Designing an antibody against bacterial ribosomal protein bL21

The site on bL21, a protein of the large ribosomal subunit, mixes hydrophobic side chains with charged and polar groups. A binder must cover the first kind without depriving the second of hydrogen-bond partners. All structures and outcomes here come from computational prediction, and none from experiment.

The target sequence is: MEAVVRTGGKQYLIKEGDRILIEKTGSDVGTEIRFDDILMISDNKKILSDPSELKSFKVSAKVLSNDKGKKLKVFKFRRRQNSKTLNGHRQSYQTVEITSISKGKKK

The starting antibody Fv is: VH: EVQLVESGGGLVKPGGSLRLSCAASGFTFSDYPMSWVRQTPEKRLEWVATINEKGSKTYFPDSVQGRFTISRDNAKNSLYLQMNSLRAEDTAVYYCARAKDLLGRLRFLSWGQGTTVTVSS VL: DIVMTQTPLSLSVTPGQPASISCKSSQSLEEVNGASGLNWYLQKPGQSPQLLIYLTRFLASGVPDRFSGSGSGTDFTLKISRVEAEDVGVYYCLQSNERPLTFGGGTKVEIK

Here is the predicted structure of the unmutated complex.
Amino acid sequence: MEAVVRTGGKQYLIKEGDRILIEKTGSDVGTEIRFDDILMISDNKKILSDPSELKSFKVSAKVLSNDKGKKLKVFKFRRRQNSKTLNGHRQSYQTVEITSISKGKKK
Amino acid sequence: EVQLVESGGGLVKPGGSLRLSCAASGFTFSDYPMSWVRQTPEKRLEWVATINEKGSKTYFPDSVQGRFTISRDNAKNSLYLQMNSLRAEDTAVYYCARAKDLLGRLRFLSWGQGTTVTVSS
Amino acid sequence: DIVMTQTPLSLSVTPGQPASISCKSSQSLEEVNGASGLNWYLQKPGQSPQLLIYLTRFLASGVPDRFSGSGSGTDFTLKISRVEAEDVGVYYCLQSNERPLTFGGGTKVEIK
């Protein structure tokens, strides 16, 4: 079973056991987190993209580590026009492991 | 049911202008990027333009950049293509397409029936 | 611009038999988590194109599971496990990895 989730403004194609680098959440290392923004579920060639069908699914992950992201170019070759983007930019990230992709909440 | 209905096609001389419209229904229009795709008389498909959900970003290939403008009116569920400085190679069936991004990759979920544009002396 | 080359240009298939269509890109289509932005569309006679497959391998809504897509890098394939009469038309690949978005030249599938 695979899913596409959106977090931190980026999208990730994932399956159980995958480790991905995402923007730092408010959760500490060792905590379980959930991805609320599910864009697609693929289950045995059945593909679900309808928001109503996707709401029955849950994607969970465990925070494995806090990481510093790769160097990012926030400074474009636009002339300085009172942009604040020149104040050094460092993204804080977390590595998470996908622990489950499942349907199973009936409320 | 999703419906996309194009209009405004016709015969025009080289250098002329034409405005295409697309009326959308059956979905929340403002939730989707929209595109124009054309099919030449040789049956080749060519991407023409894309506009994001809000209408704040537009994208074009070099072949039409500076000549074509894409716009949308989310209150009227309408998409537009303004075509200026038309050339013979712009002769095609123009399709309105409902698009969606996934993983930064666009796909065309629904296509209208097309409107024919003929540019001929 | 990424050039998309489809082979064969046309294909005549006995009903119930498999079919395979190739799409090659002029440069590698970079994967995002194991998927390239390679779509397949079918244009049936007298109709507009319809989406069959996106991100190389995912079936669009309502598309029968006899259709499958695969590939990576520059080489992509659409397979029909058992061709039916309704599968007749022109198949187009599209790369959406980068702008401009570019289509293949099409493969006509006929029933013999």
């Amino acid at each position: 079973m695979e899913a596409v989730v959106r977090t931190g403004g980026k999208q990730y194609l994932i399956k159980e056991g995958d480790r991905i680098l995402i923007e730092k959440t408010g959760s500490d290392v060792g905590t379980e987190i959930r991805f609320d923004d599910i864009l697609m579920i693929s289950d045995n060639k059945k593909i679900l993209s309808d928001p109503s069908e996707l709401k029955s699914f849950k994607v969970s992950a465990k925070v494995l580590s806090n990481d510093k992201g790769k160097k990012l170019k926030v400074f474009k070759f636009r002339r300085r026009q009172n942009s604040k983007t020149l104040n050094g930019h460092r993204q804080s990230y977390q590595t998470v492991e996908i622990t489950s992709i499942s349907k199973g909440k009936k409320k | 049911e999703v419906q996309l209905v194009e209009s405004g096609g016709g015969l025009v001389k080289p250098g002329g202008s034409l405005r295409l419209s697309c009326a959308a229904s059956g979905f929340t229009f403002s939730d989707y990027p929209m595109s124009w795709v054309r099919q030449t008389p040789e049956k080749r498909l060519e991407w023409v333009a894309t506009i994001n959900e809000k209408g704040s970003k537009t994208y074009f290939p070099d072949s039409v950049q500076g000549r074509f403008t894409i716009s949308r009116d989310n209150a009227k569920n309408s998409l537009y293509l303004q075509m200026n400085s038309l050339r013979a190679e712009d002769t095609a069936v123009y399709y309105c397409a409902r698009a969606k991004d996934l993983l930064g990759r666009l796909r065309f979920l629904s296509w209208g029936q097309g409107t024919t544009v003929t540019v001929s002396s | 611009d990424i050039v998309m080359t489809q082979t064969p240009l046309s294909l005549s298939v006995t009903p119930g038999q498999p079919a395979s269509i190739s799409c090659k890109s002029s440069q590698s289509l970079e994967e995002v988590n194991g998927a390239s932005g390679l779509n397949w569309y079918l244009q049936k006679p007298g109709q507009s194109p319809q989406l069959l497959i996106y991100l190389t391998r995912f079936l669009a809504s309502g598309v029968p599971d006899r259709f499958s897509g695969s590939g990576s890098g520059t080489d992509f394939t659409l397979k029909i496990s058992r061709v039916e009469a309704e599968d007749v038309g022109v198949y187009y690949c599209l790369q959406s990895n980068e702008r401009p978005l570019t289509f293949g030249g099409g493969t006509k599938v006929e029933i013999k």

HC and LC mark the antibody's heavy and light chains, each numbered sequentially. Residues without either label belong to the target.

Initially, HC Leu102 in CDR-H3 rests against Val4, Leu39 and Met40. HC Leu103 lies along Val4, Gln11, Tyr12 and Leu13, with a backbone hydrogen bond to Gln11. LC Phe58 in CDR-L2 covers Leu13, Met40, Ser42 and Ile47, while LC Arg57 forms a salt bridge with Glu2. Each mutant is compared with its parent, the best design so far.

Q: What does HC D101S with LC V32I/L59Q do?

A: It is predicted to be advantageous and becomes the parent. HC Ser101 gives up the aspartate's hydrogen bond to Gln11, and LC Ile32 in CDR-L1 loses the valine's faint contact with Leu13. In CDR-L2, LC Gln59 settles against Lys45, where leucine only grazed Lys45 and Ile47. A polar side chain may suit that lysine better, but no mutation can be credited alone.

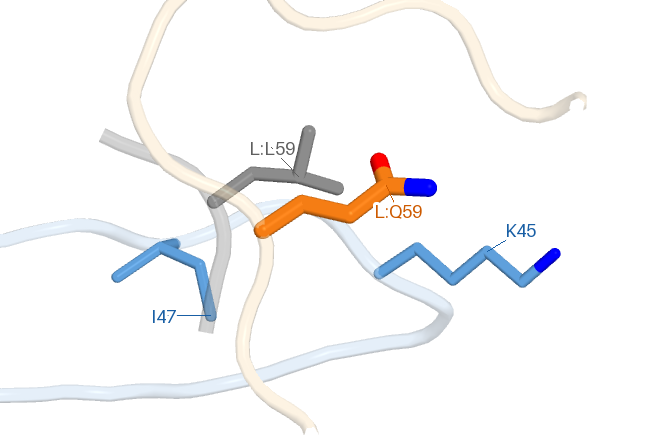
LC L59Q near Lys45 and Ile47, with the old side chain gray, the new one orange and target residues blue. Only one of the repeated predictions is pictured each time, with dashes for its possible hydrogen bonds; a bond that most other predictions lack is treated as absent in the text.

Q: How does LC N33I/R57Y/F58R fare?

A: It is predicted to be severely damaging, and no reliable complex emerges. In the parent, LC Asn33 in CDR-L1 leans on Leu13. Besides altering that contact, the mutant removes the charge paired with Glu2 and replaces the phenyl ring over a largely hydrophobic patch with a charged group. Any of these could be responsible.

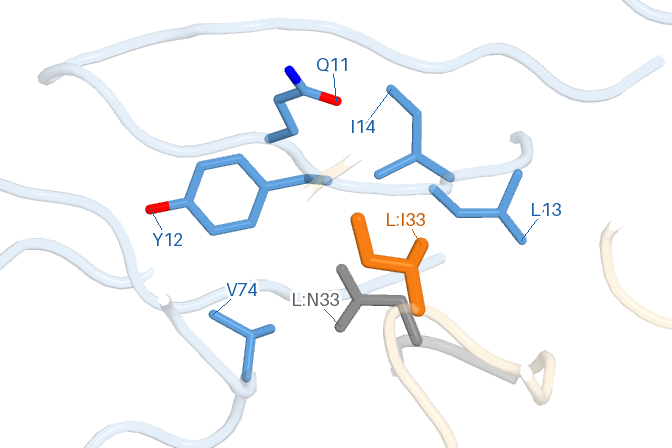
LC N33I, laid onto the parent's pose, near Gln11, Tyr12 and Leu13.

Q: What happens with LC N33Q/N97D?

A: The pair is predicted to be tolerated, with no clear change, so the parent stays. Glutamine keeps the amide and the Leu13 contact at LC position 33. LC position 97, in CDR-L3, has no lasting target contact as either residue.

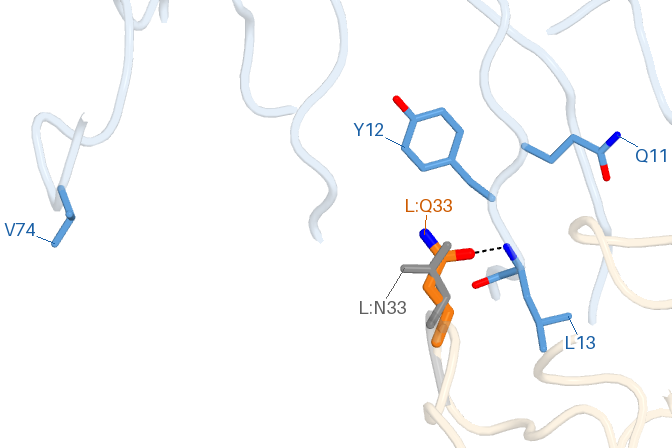
LC N33Q beside Gln11, Tyr12, Leu13 and Val74.

Q: How does HC L102G with LC Y54F compare?

A: This mutant is predicted to be highly damaging, and its placement is uncertain. Glycine removes the side chain covering Val4, Leu39 and Met40 and can loosen the loop. LC Tyr54, a framework residue against Met40, loses only its hydroxyl. The missing leucine seems the likelier cause, though it is not tested alone.

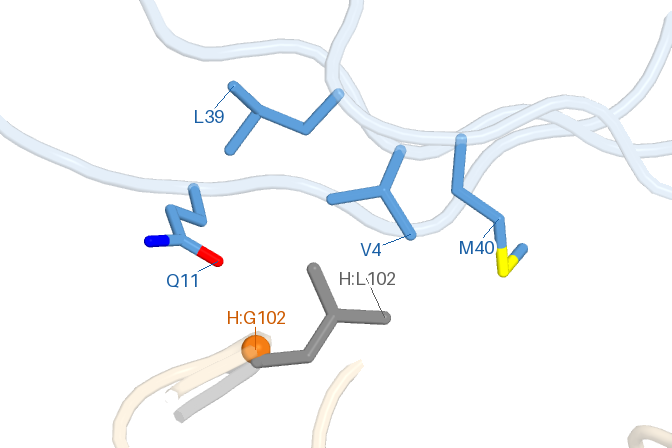
HC L102G with Val4, Gln11, Leu39 and Met40.

Q: What is the effect of LC I32L/N33D/F58V?

A: These mutations are predicted to be very damaging, leaving no trustworthy binding mode. LC Ile32 has no stable contact to lose. Aspartate, however, brings a charge next to Leu13, and valine is probably too short to span Leu13, Met40 and Ile47 as the ring does.

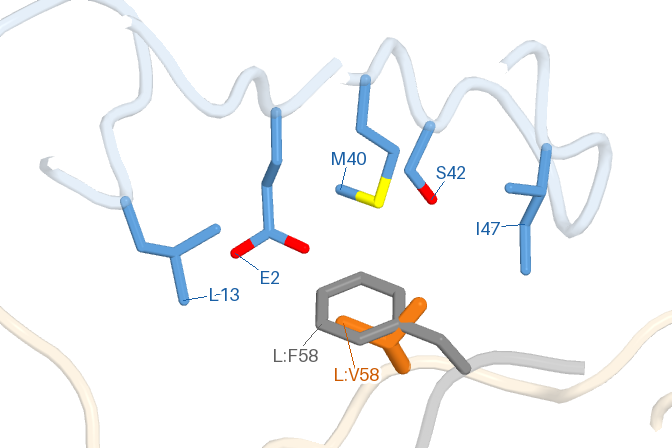
LC F58V among Glu2, Leu13, Met40, Ser42 and Ile47.

Q: What about HC L102E with LC R57N?

A: The combination is predicted to be severely damaging, and the antibody cannot be placed with confidence. In the parent's pose, a carboxylate would face hydrophobic Val4, Leu39 and Met40, where shedding water is costly. Neutral asparagine also cannot form the salt bridge to Glu2.

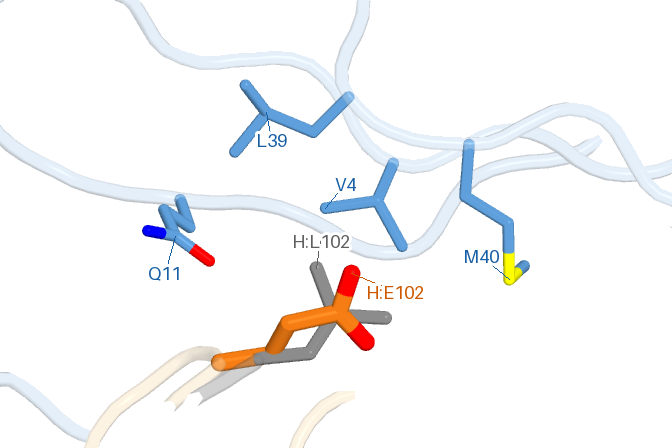
HC L102E, laid onto the parent's pose, near Val4, Leu39 and Met40.

Q: How does HC L109I with LC N33Q perform?

A: It is predicted to be advantageous, and both mutations carry forward. LC Gln33 retains the Leu13 contact and adds a hydrogen bond to Asp18, plausibly through its longer reach. HC position 109 in CDR-H3 stays off the target. N33Q brought no clear gain alongside N97D, so the new bond may not be the whole explanation.

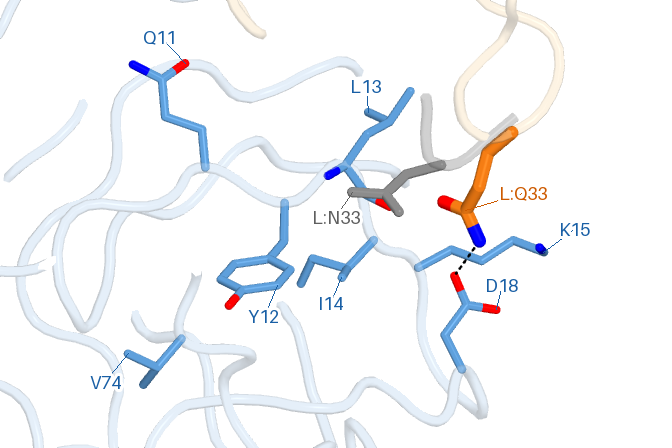
LC N33Q with Leu13, Lys15, Asp18 and neighbouring target residues.

Q: What follows from LC Y54R/R57Y/F58Q?

A: The trio is predicted to be highly damaging, with no dependable pose. LC Tyr54 only brushes Met40, Ile47 and Ser49 in this parent. Larger losses probably come from removing the partner of Glu2 and putting a polar amide in place of the ring over Leu13, Met40 and Ile47.

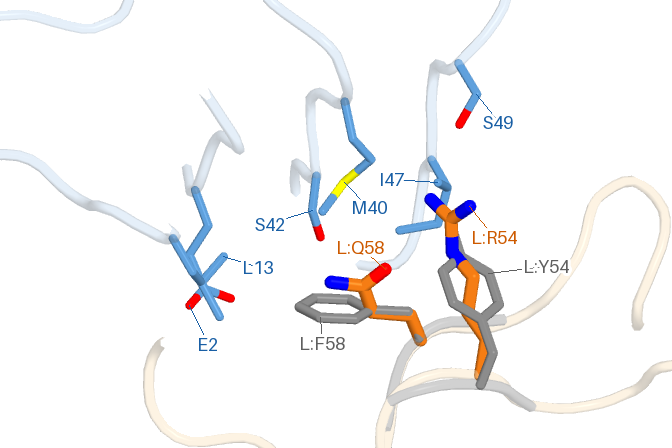
LC F58Q and Y54R, laid onto the parent's pose, near Leu13, Met40, Ile47 and Ser49.

Q: How does HC L102I/L103F with LC F58L fare?

A: It is predicted to be very damaging, and the complex becomes uncertain. All three side chains remain hydrophobic, so shape probably matters. Isoleucine branches closer to the backbone by Val4, phenylalanine adds bulk along Gln11, Tyr12 and Leu13, and leucine lacks the flat face that covered Met40 and Ile47. Their separate effects are unknown.

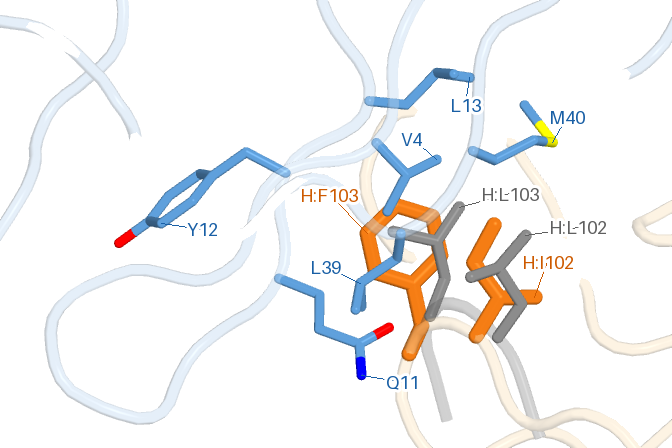
HC L103F and L102I with Val4, Gln11, Tyr12, Leu13, Leu39 and Met40.

Q: What does HC Y59N with LC E31D do?

A: This pair is predicted to be advantageous and gives the next parent. Neither position, in CDR-H2 and CDR-L1 respectively, holds a persistent target contact before or after. Nearby in CDR-L1, LC Gln33 gains a hydrogen bond to the Leu13 backbone. A shift in the loop could account for this, but the contacts do not establish the cause.

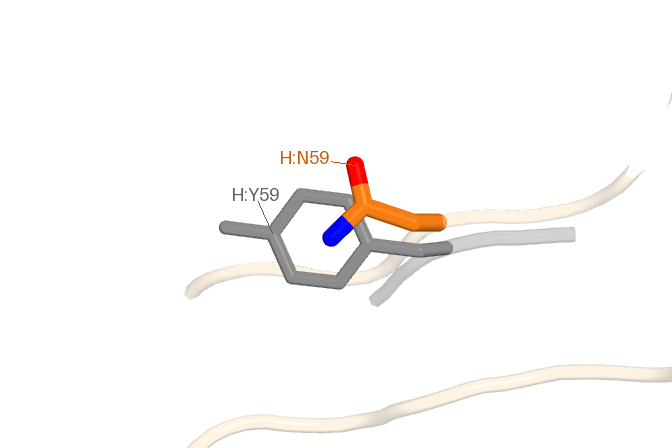
HC Y59N, with no target residue close enough to draw.

Q: What happens with HC L102M and LC Y54W?

A: They are predicted to be tolerated, performing about like the parent, and are not retained. Methionine covers Val4, Leu39 and Met40 as leucine does, perhaps because it is hydrophobic and flexible enough to adopt a similar shape. LC Trp54 rests on Met40, which tyrosine only skimmed, while HC Leu103 loses touch with Val4.

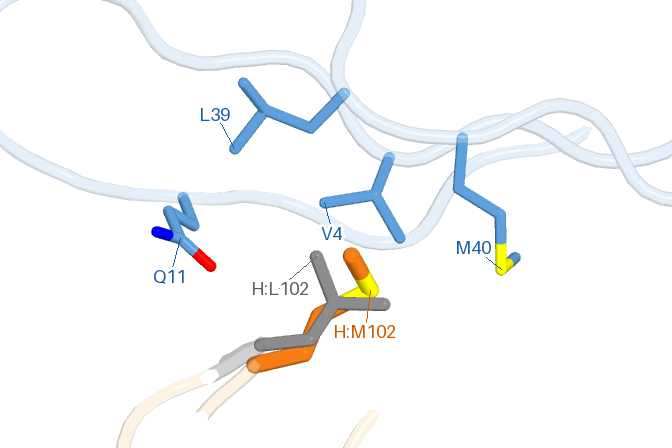
HC L102M beside Val4, Gln11, Leu39 and Met40.

Q: How does HC L103G with LC Q33I compare?

A: It is predicted to be severely damaging, yielding no credible complex. Glycine could still make the backbone hydrogen bond to Gln11, but has no side chain to cover Val4, Tyr12 and Leu13. Isoleucine lacks the amide that bonds to the Leu13 backbone. Both changes probably weaken the hold on the same strand.

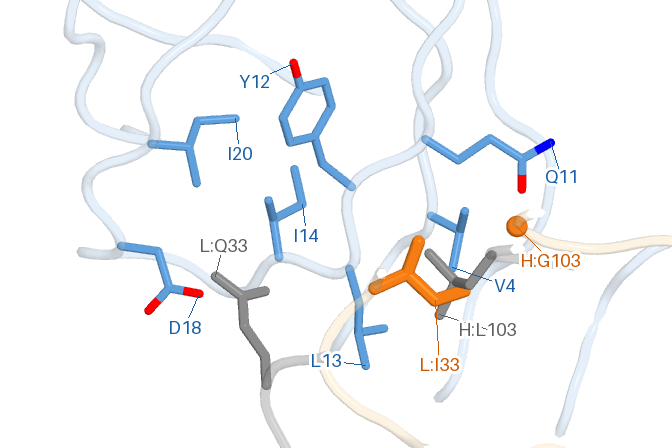
HC L103G and LC Q33I near Val4, Gln11, Tyr12, Leu13 and Asp18.

Q: What is the effect of LC Q33W?

A: It is predicted to be highly damaging. The hydrogen bond to the Leu13 backbone disappears. Tryptophan instead bonds to Glu2 and lies against Glu2, Ala3, Val4, Leu13, Met40, Ile41, Ser42 and Ile47. Much of that surface belongs to LC Phe58 in the parent, suggesting that the bulky ring forces a different pose. Broader contact by one residue need not improve the whole interface.

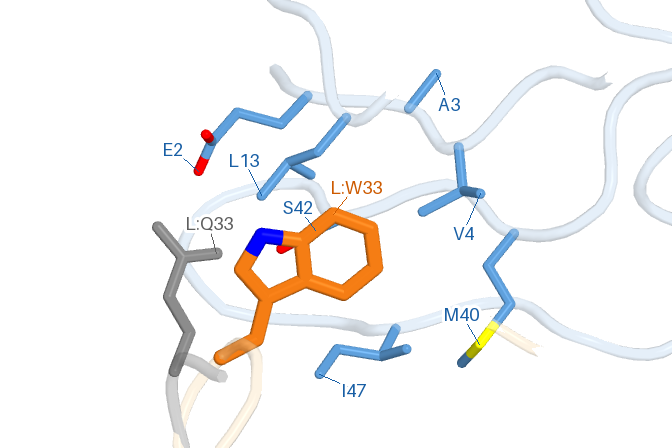
LC Q33W, with the parent laid onto the new pose, near Glu2, Val4, Leu13, Met40 and Ile47.

Q: How does LC N97D perform alone?

A: It is predicted to be advantageous and joins the parent. Neither amide nor carboxylate engages the target consistently, so contacts do not explain the gain. The same mutation brought no clear benefit when paired with N33Q in an earlier parent, so its effect may depend on background.

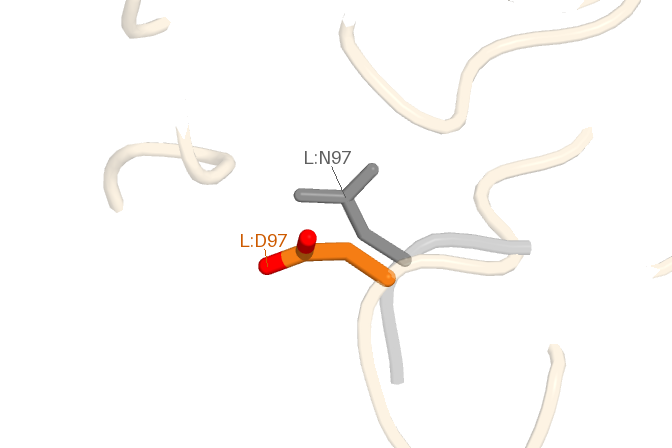
LC N97D, with no target residue within drawing range.

Q: What does LC R57Y/F58Y do?

A: It is predicted to be very damaging, with no convincing pose, and the parent stands. LC Tyr58 keeps a ring but brings a hydroxyl to the patch around Leu13, Met40 and Ile47. LC Tyr57 cannot supply the positive charge for Glu2. Either could explain the loss.

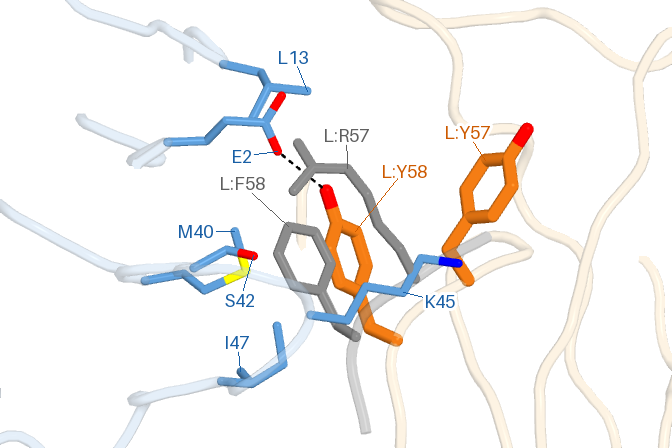
LC F58Y and R57Y with Glu2, Leu13, Met40, Ser42, Lys45 and Ile47.

The best design, predicted to be far better than the start, carries HC Y59N/D101S/L109I and LC E31D/V32I/N33Q/L59Q/N97D.

Its sequence is: VH: EVQLVESGGGLVKPGGSLRLSCAASGFTFSDYPMSWVRQTPEKRLEWVATINEKGSKTNFPDSVQGRFTISRDNAKNSLYLQMNSLRAEDTAVYYCARAKSLLGRLRFISWGQGTTVTVSS VL: DIVMTQTPLSLSVTPGQPASISCKSSQSLEDIQGASGLNWYLQKPGQSPQLLIYLTRFQASGVPDRFSGSGSGTDFTLKISRVEAEDVGVYYCLQSDERPLTFGGGTKVEIK

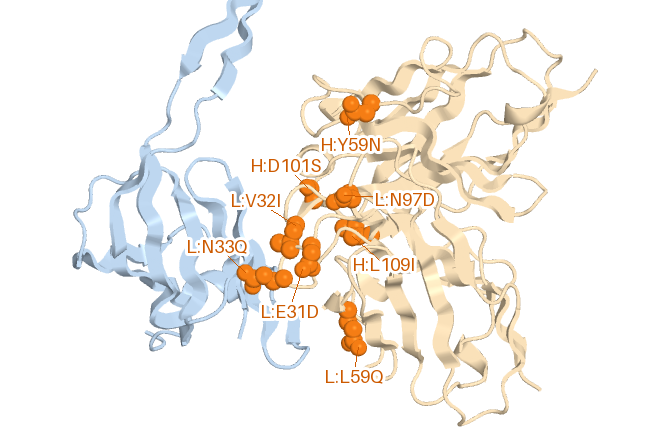
The final complex, with the target pale blue, the binder pale orange and side chains that differ from the start as orange spheres.

Its confidently modelled interface keeps the original hydrophobic contacts of HC Leu102, HC Leu103 and LC Phe58, along with the salt bridge. LC Gln33 hydrogen-bonds to Asp18 and the Leu13 backbone, and framework LC Asp65 makes a backbone hydrogen bond with Lys45.

For this target, the predictions favor leucine or methionine at HC 102 over Val4, Leu39 and Met40, and leucine at HC 103 along the Gln11 to Leu13 strand. They favor phenylalanine at LC 58 over Leu13, Met40 and Ile47, arginine at LC 57 for Glu2, and an amide, preferably glutamine, at LC 33. They argue against tryptophan at LC 33 and, from combined mutations only, against losing the salt bridge or putting glycine, charge or poorly matched shapes at the hydrophobic positions. With that core intact, changes at its edges and beyond are where the predictions leave room for improvement.